The starting design is an 83-residue minibinder directed at a Clp protease N-terminal domain-containing protein from Streptomyces. All structures and outcomes described here come from computer models, and none has been checked by experiment.

Target sequence: MTDSDKGSAYTPRFRRIIADAEATARLMGHSYIGVEHLFLAILRDSDAVPTQALSDLIEPSRVASHLEALMQSPSYLGTDDD

Starting binder sequence: MRRFRWRRFRFDIPVPPEVREKAEEAADRAIEEVEENGADPLDAIEKYLAKLIRSVSDPEEAIALILAFLEYLGGLLELLEEE

Modelled complex:
């Protein structure tokens, strides 16, 4: 248990969520993973507790769409005319 | 070894100071559970996100809390992963 690297000791569910986050980052053209990619992956998982909690207030897909828009914004990318 | 690097991310999120403070307190507690209790990082993140979401009835406030939590936590996770 404690003799594994942190990344290799993750649960099967966590590994799946990380893989989903990696796929999202690839689709967006990002070479990195941030908490935002992880949260998008969580929102897509209807079994995740925060997704179920959020669904009581608002459709999780709307939250995911809003986050995706922020992740394409100039402020997020840090892009200015060079 | 990881194929992607975790990266601290700064959104310029226009949230009220009270919302930001609440989200940051939750993120600090999530980190504390990982560091002090050996909790799985995903479990801690999801636990405190759910607590934040359930602490309000207004979906706009819930979204603001989530975004503030993510912004703050992303910076902390990047520091942890680089170490």
């Amino acid at each position: 248990m404690t003799d594994s690297d942190k990344g290799s000791a993750y649960t099967p569910r966590f590994r799946r969520i990380i893989a989903d986050a990696e796929a999202t980052a690839r689709l967006m053209g990002h070479s990195y993973i941030g908490v935002e990619h992880l949260f998008l992956a969580i929102l897509r998982d209807s079994d995740a507790v925060p997704t179920q909690a959020l669904s009581d207030l608002i459709e999780p897909s709307r939250v995911a769409s809003h986050l995706e828009a922020l992740m394409q914004s100039p402020s997020y990318l840090g892009t200015d005319d060079d | 070894m990881r194929r992607f690097r975790w990266r601290r991310f700064r959104f310029d999120i226009p949230v009220p100071p009270e919302v930001r403070e609440k989200a940051e307190e939750a993120a600090d507690r999530a980190i504390e559970e990982v560091e002090e209790n050996g909790a799985d990082p995903l479990d801690a993140i999801e636990k405190y996100l759910a607590k934040l979401i359930r602490s309000v009835s207004d979906p706009e406030e819930a979204i603001a809390l989530i975004l503030a939590f993510l912004e703050y936590l992303g910076g902390l996770l990047e520091l942890l992963e680089e170490e």

The binder's N-terminal loop runs along target Ser31 to Glu36, with Arg5 and Arg7 forming backbone hydrogen bonds to target Ile33. Its second and third helices cover a largely hydrophobic target surface that includes Phe14, Phe39, Pro50 and Leu54. Binder Glu46 adds a salt bridge to target Arg13.

## Mutant 1: position 2

Tyrosine in place of Arg2 is predicted to be harmless, ranking level with the starting design. Neither side chain makes steady contact with the target from this loop position, which probably explains the indifference. The starting design remains the current lead.

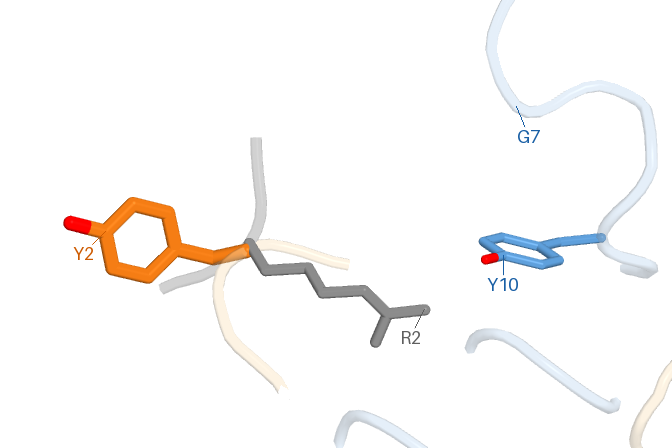
Tyrosine in place of Arg2 near target Gly7 and Tyr10, with the old side chain gray, the new one orange and target residues blue. The close-ups each come from a single predicted structure, whose polar contacts are dashed; the text counts only contacts that most of the models share.

## Mutant 2: positions 10, 46 and 56

With leucine in place of Arg10, methionine in place of Glu46 and tryptophan in place of Val56, the mutant scores far below the current lead. No reliable pose emerges. Arg10 and Val56 only graze the target, whereas Glu46 pairs with target Arg13, which neutral methionine cannot do. That loss is a plausible cause, but the swaps cannot be separated. None is kept.

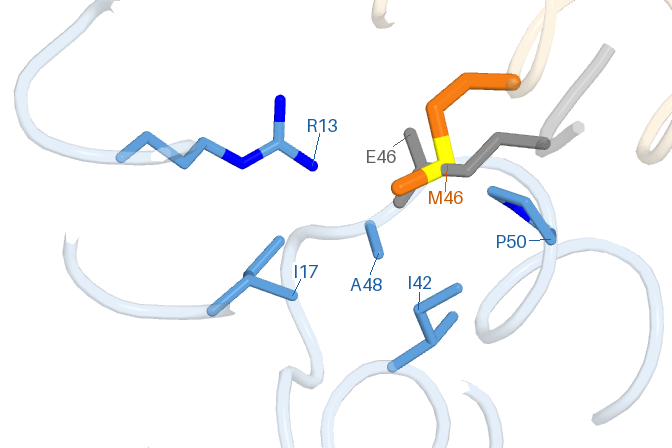
Methionine in place of Glu46, with target Arg13, Ile42 and Pro50.

## Mutant 3: position 49

Histidine in place of Leu49 is predicted to diminish binding. Leucine, on the second helix, rests against target Phe39, while the mutant cannot be placed with confidence. A polar imidazole probably suits this oily patch poorly, and leucine stays.

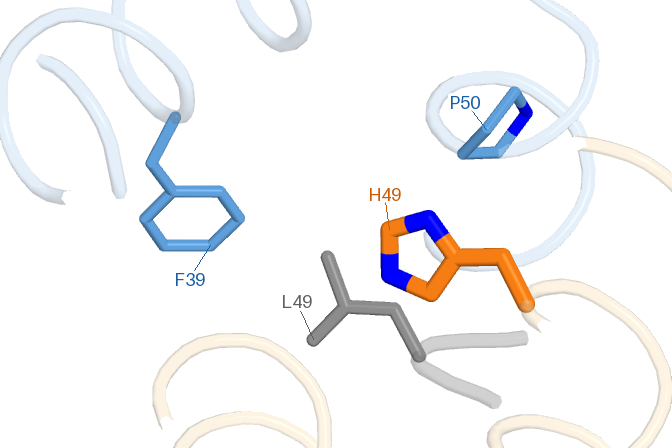
Histidine in place of Leu49, with target Phe39 and Pro50.

## Mutant 4: position 73

Methionine in place of Leu73 leaves the ranking essentially unchanged. The third helix loses a faint touch on target Val35, and binder Arg10 picks up target Thr79. Position 73 appears peripheral, and the swap is not adopted.

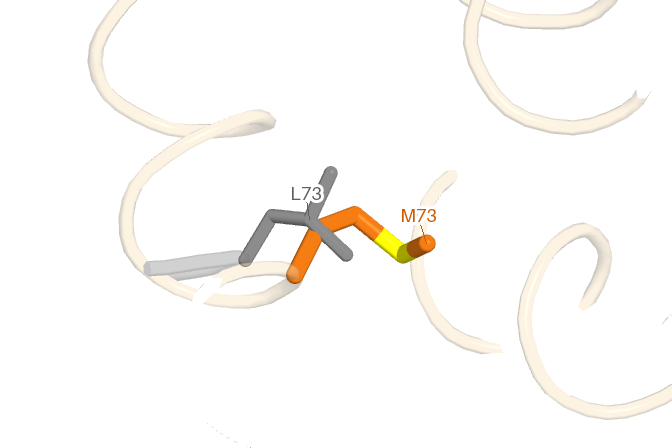
Methionine in place of Leu73, with the old binder overlaid on the new pose and no target residue near enough to draw.

## Mutant 5: positions 2, 59 and 66

Tryptophan in place of Arg2, isoleucine in place of Pro59 and tyrosine in place of Ile66 together rank worse. Trp2 newly lies against target Glu22, Arg26 and Ser31 to Ile33, while the other swapped positions keep their partners. Binder Phe4 loses target Ser31, and binder Phe9 loses target Tyr76. The added surface brings no net benefit, and the current lead stands.

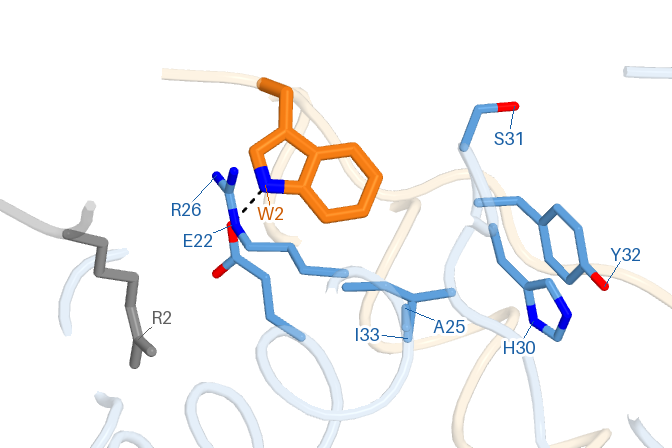
Tryptophan in place of Arg2, with target Glu22, Arg26 and Tyr32, and the old binder overlaid on the new pose.

## Mutant 6: position 59

On its own, isoleucine in place of Pro59 is inferior by the score. Both residues touch target Leu57 and Ile58, so contacts do not explain the drop. Proline may help set the start of the third helix, and it is retained. This swap could also account for the result of mutant 5.

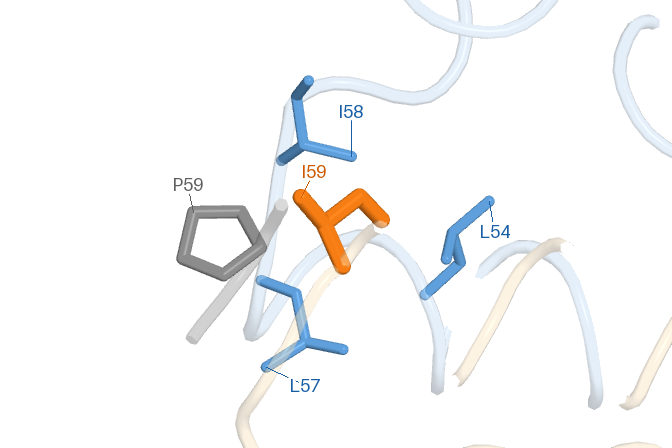
Isoleucine in place of Pro59, with target Leu54, Leu57 and Ile58.

## Mutant 7: positions 9, 10 and 49

The combination of tyrosine in place of Phe9, lysine in place of Arg10 and methionine in place of Leu49 scores about level with the current lead. Tyr9 keeps target Tyr76 but loses Glu36, and Lys10 has no steady partner. Met49 holds target Phe39 and adds Pro50, consistent with that site accepting nonpolar chains. Nothing is carried forward.

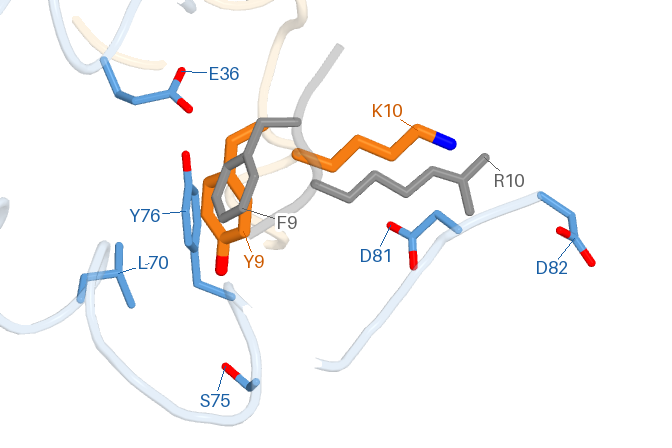
Tyrosine in place of Phe9 and lysine in place of Arg10, with target Glu36, Ser75 and Tyr76.

## Mutant 8: positions 2, 40 and 62

Methionine in place of Arg2, phenylalanine in place of Asp40 and glutamine in place of Ala62 are jointly predicted to be very harmful. The pose becomes uncertain. Arg2 has no steady partner, but Asp40 brushes target Tyr10 and Phe14, and Ala62 brushes target Leu54 and Leu57. Larger side chains may crowd those edges, though no swap is isolated. All are dropped.

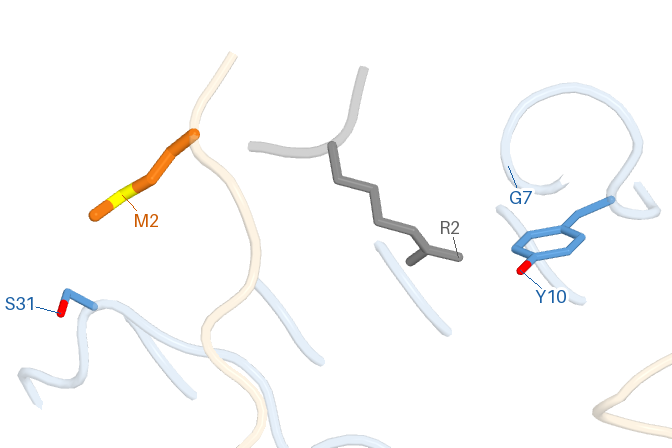
Methionine in place of Arg2, with target Gly7, Tyr10 and Ser31, and the mutant overlaid on the earlier pose.

## Mutant 9: positions 42, 46 and 58

With isoleucine in place of Leu42, aspartate in place of Glu46 and serine in place of Asp58, the mutant ranks about the same. Binder Ile42 keeps target Phe14 but trades target Ile17 and Ile42 for Arg13, and Ser58 skims target Leu57. Asp46 preserves the salt bridge to target Arg13, suggesting that a shorter acid can serve. The current lead is unchanged.

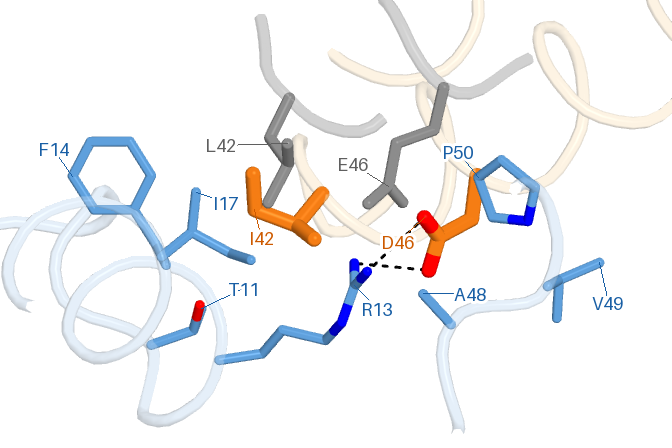
Aspartate in place of Glu46 and isoleucine in place of Leu42, with target Arg13, Phe14 and Pro50.

## Mutant 10: positions 4, 42 and 83

Leucine in place of Phe4, isoleucine in place of Leu42 and glutamine in place of Glu83 together rank better. Leu4 keeps the phenylalanine's partners, target Glu22 and Ser31 to Ile33, and adds Arg26. Binder Ile42 sits on target Phe14 and Ile17, exchanging target Ile42 for Leu38. The terminal residue has no steady contact in either form. Better-fitting aliphatic chains may explain the gain, but no single swap can be credited. This mutant becomes the current lead.

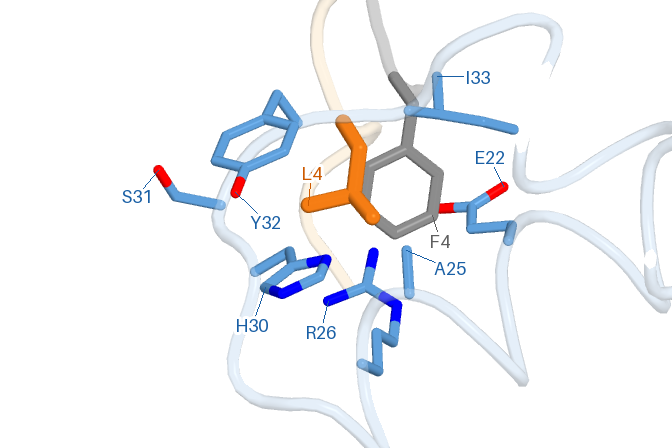
Leucine in place of Phe4, with target Glu22, Arg26, Tyr32 and Ile33.

## Mutant 11: positions 42, 53 and 82

Methionine in place of Ile42, valine in place of Ile53 and aspartate in place of Glu82 score below the new lead. Met42 loses target Leu38, the shorter Val53 loses target Pro50, and Asp82 gives up a light touch on target Tyr10. Thinner hydrophobic packing may outweigh a new salt bridge from binder Arg7 to target Asp80. The swaps are discarded.

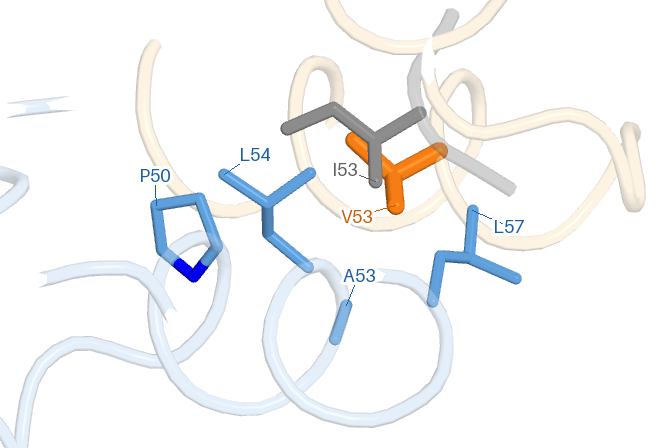
Valine in place of Ile53, with target Pro50, Ala53 and Leu54.

## Mutant 12: position 67

Asparagine in place of binder Leu67 is predicted to be harmful. The leucine, on the third helix, packs against target Leu70, whereas asparagine finds no steady partner. A small polar amide probably cannot replace that nonpolar contact, despite some gains in the N-terminal loop. Leucine is kept.

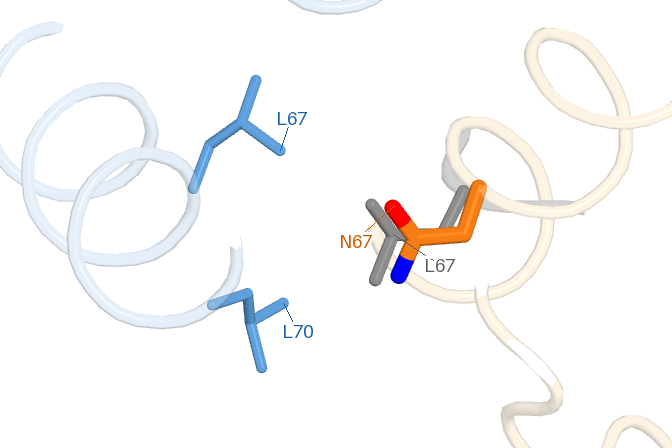
Asparagine in place of binder Leu67, with target Leu67 and Leu70.

## Mutant 13: positions 3, 46 and 66

A mutant with aspartate in place of Arg3, glycine in place of Glu46 and tryptophan in place of Ile66 ranks far worse. Asp3 loses a slight contact with target Glu22, and Gly46 gives up packing on target Ile42 and only grazes Pro50. Trp66 spreads beyond target Phe39 to Ile42, Leu43, Pro50, Thr51 and Leu54. The large ring may crowd the site, or glycine may loosen the second helix. None is retained.

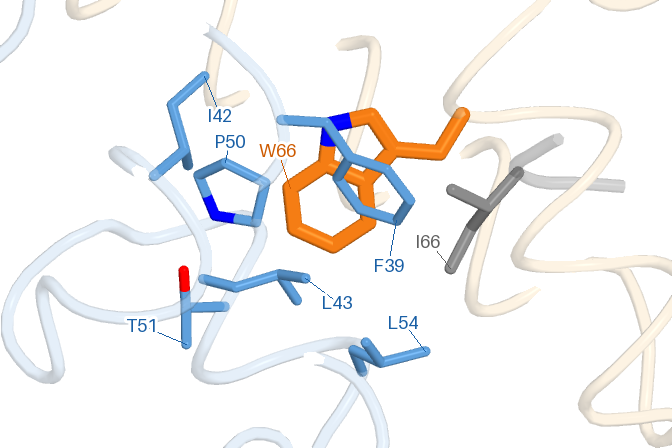
Tryptophan in place of Ile66, with target Phe39, Leu43, Pro50 and Leu54.

## Mutant 14: position 49

Lysine in place of Leu49 is predicted to diminish binding sharply. Leucine covers target Phe39 and Pro50, and with lysine the model finds no dependable pose. Burying a charge there is probably costly, in keeping with the histidine and methionine results. Leucine stays.

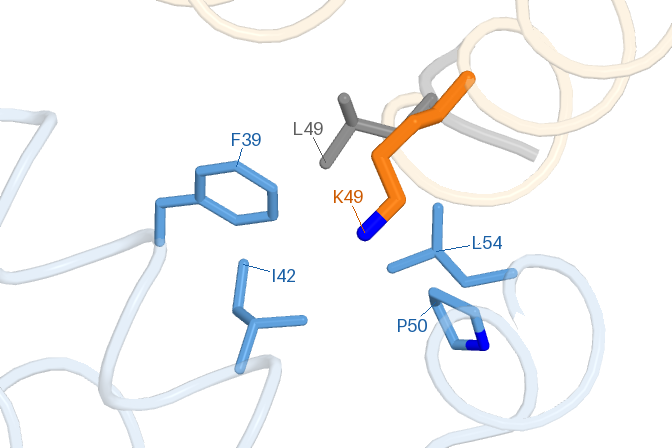
Lysine in place of Leu49, with target Phe39, Ile42, Pro50 and Leu54.

## Mutant 15: positions 4, 42 and 66

Tryptophan in place of Leu4, alanine in place of Ile42 and leucine in place of Ile66 yield a mutant that is far inferior by the score. Trp4 gains a hydrogen bond to target Glu22 but loses Arg26, and Leu66 still meets target Phe39. Ala42 touches only target Arg13, leaving Phe14, Ile17 and Leu38 behind. That vacated patch is a likely cause, though it is not isolated. The current lead holds.

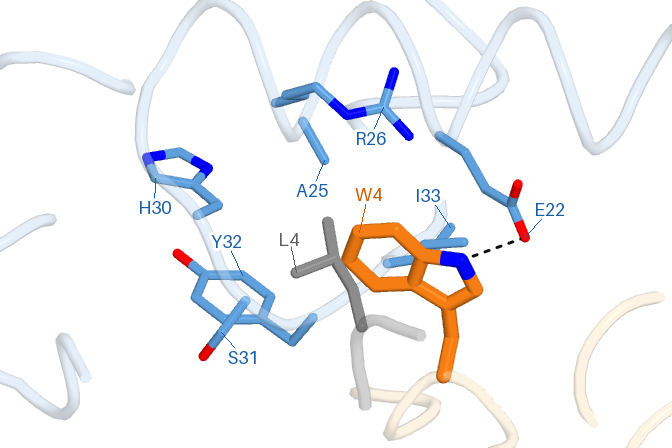
Tryptophan in place of Leu4, with target Glu22, Arg26, Tyr32 and Ile33.

## Mutant 16: position 11

Proline in place of Phe11 is predicted to boost binding. Phenylalanine lies against target Glu36, Leu67, Leu70 and Tyr76, yet proline has no steady target contact. Elsewhere, binder Phe9 regains target Glu36 and binder Gln83 reaches target Tyr10, while binder Arg7 loses a hydrogen bond to target Thr79. These contacts do not readily explain the gain; proline may stiffen the loop in a useful shape. This mutant becomes the current lead.

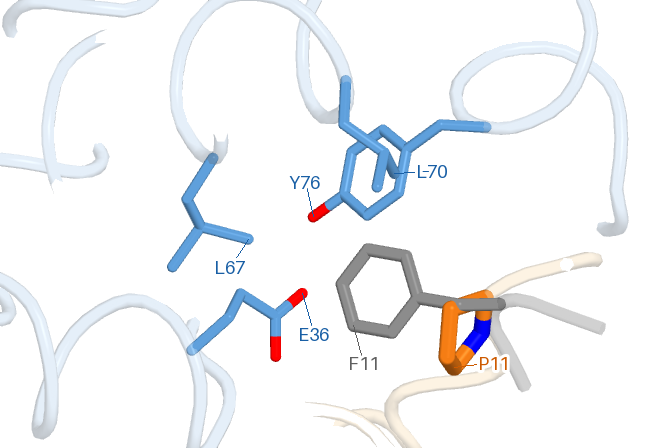
Proline in place of Phe11, with target Glu36, Leu67, Leu70 and Tyr76.

## Mutant 17: position 12

Lysine in place of Asp12 scores below the current lead. Only a glancing contact with target Ser75 disappears, and binder Pro11 even gains target Tyr76, so contacts give no clear reason. The charge reversal may disturb the loop. Aspartate is retained.

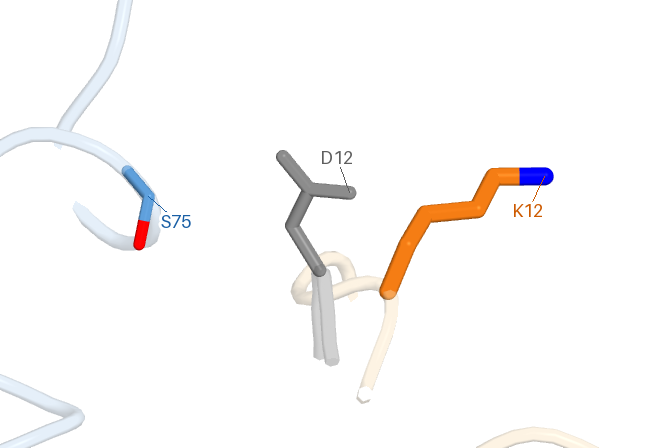
Lysine in place of Asp12, with target Ser75.

## The final design

Mutant 16 is the best design overall. It carries Leu4, Pro11, Ile42 and Gln83, ranks far better than the start, and has a confidently predicted interface.

Final binder sequence: MRRLRWRRFRPDIPVPPEVREKAEEAADRAIEEVEENGADPIDAIEKYLAKLIRSVSDPEEAIALILAFLEYLGGLLELLEEQ

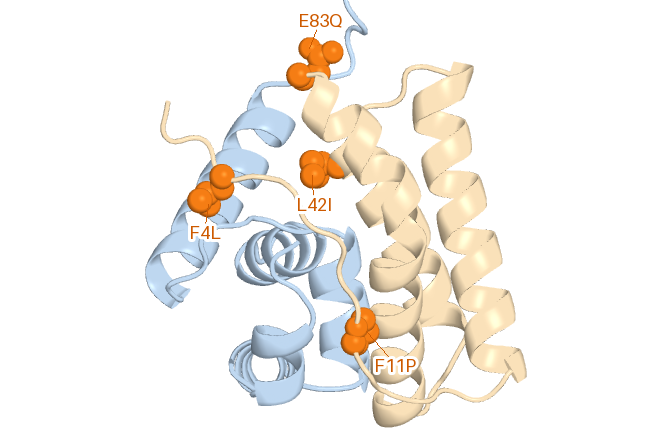
The final complex, with the target pale blue, the binder pale orange and side chains that differ from the start as orange spheres.

## What the target favors

The predictions favor a binder loop whose backbone pairs with target Ile33 through positions 5 and 7. In the final model, Leu4 lies beside target Tyr32, Arg7 forms a salt bridge to target Asp80, and Trp6 and Phe9 supply aromatic packing. Proline is preferred to phenylalanine at binder position 11 and to isoleucine at 59, and aspartate to lysine at 12.

On the helices, the predictions favor medium-sized nonpolar side chains: isoleucine or leucine at 42 for target Phe14 and Ile17, leucine or possibly methionine at 49 for target Phe39 and Pro50, and leucine at 67 near target Leu70. Binder Ile53, Ile66 and Leu70 complete this surface, and an acid at 46 complements target Arg13.

The clearest things to avoid are polar or charged residues at binder position 49 and a polar one at 67. Shrinking 42 or 53, removing the acid at 46 and placing large rings at 40 or 66 also look unfavorable, although each appears only alongside other swaps. Added contact area alone is a poor guide to predicted binding.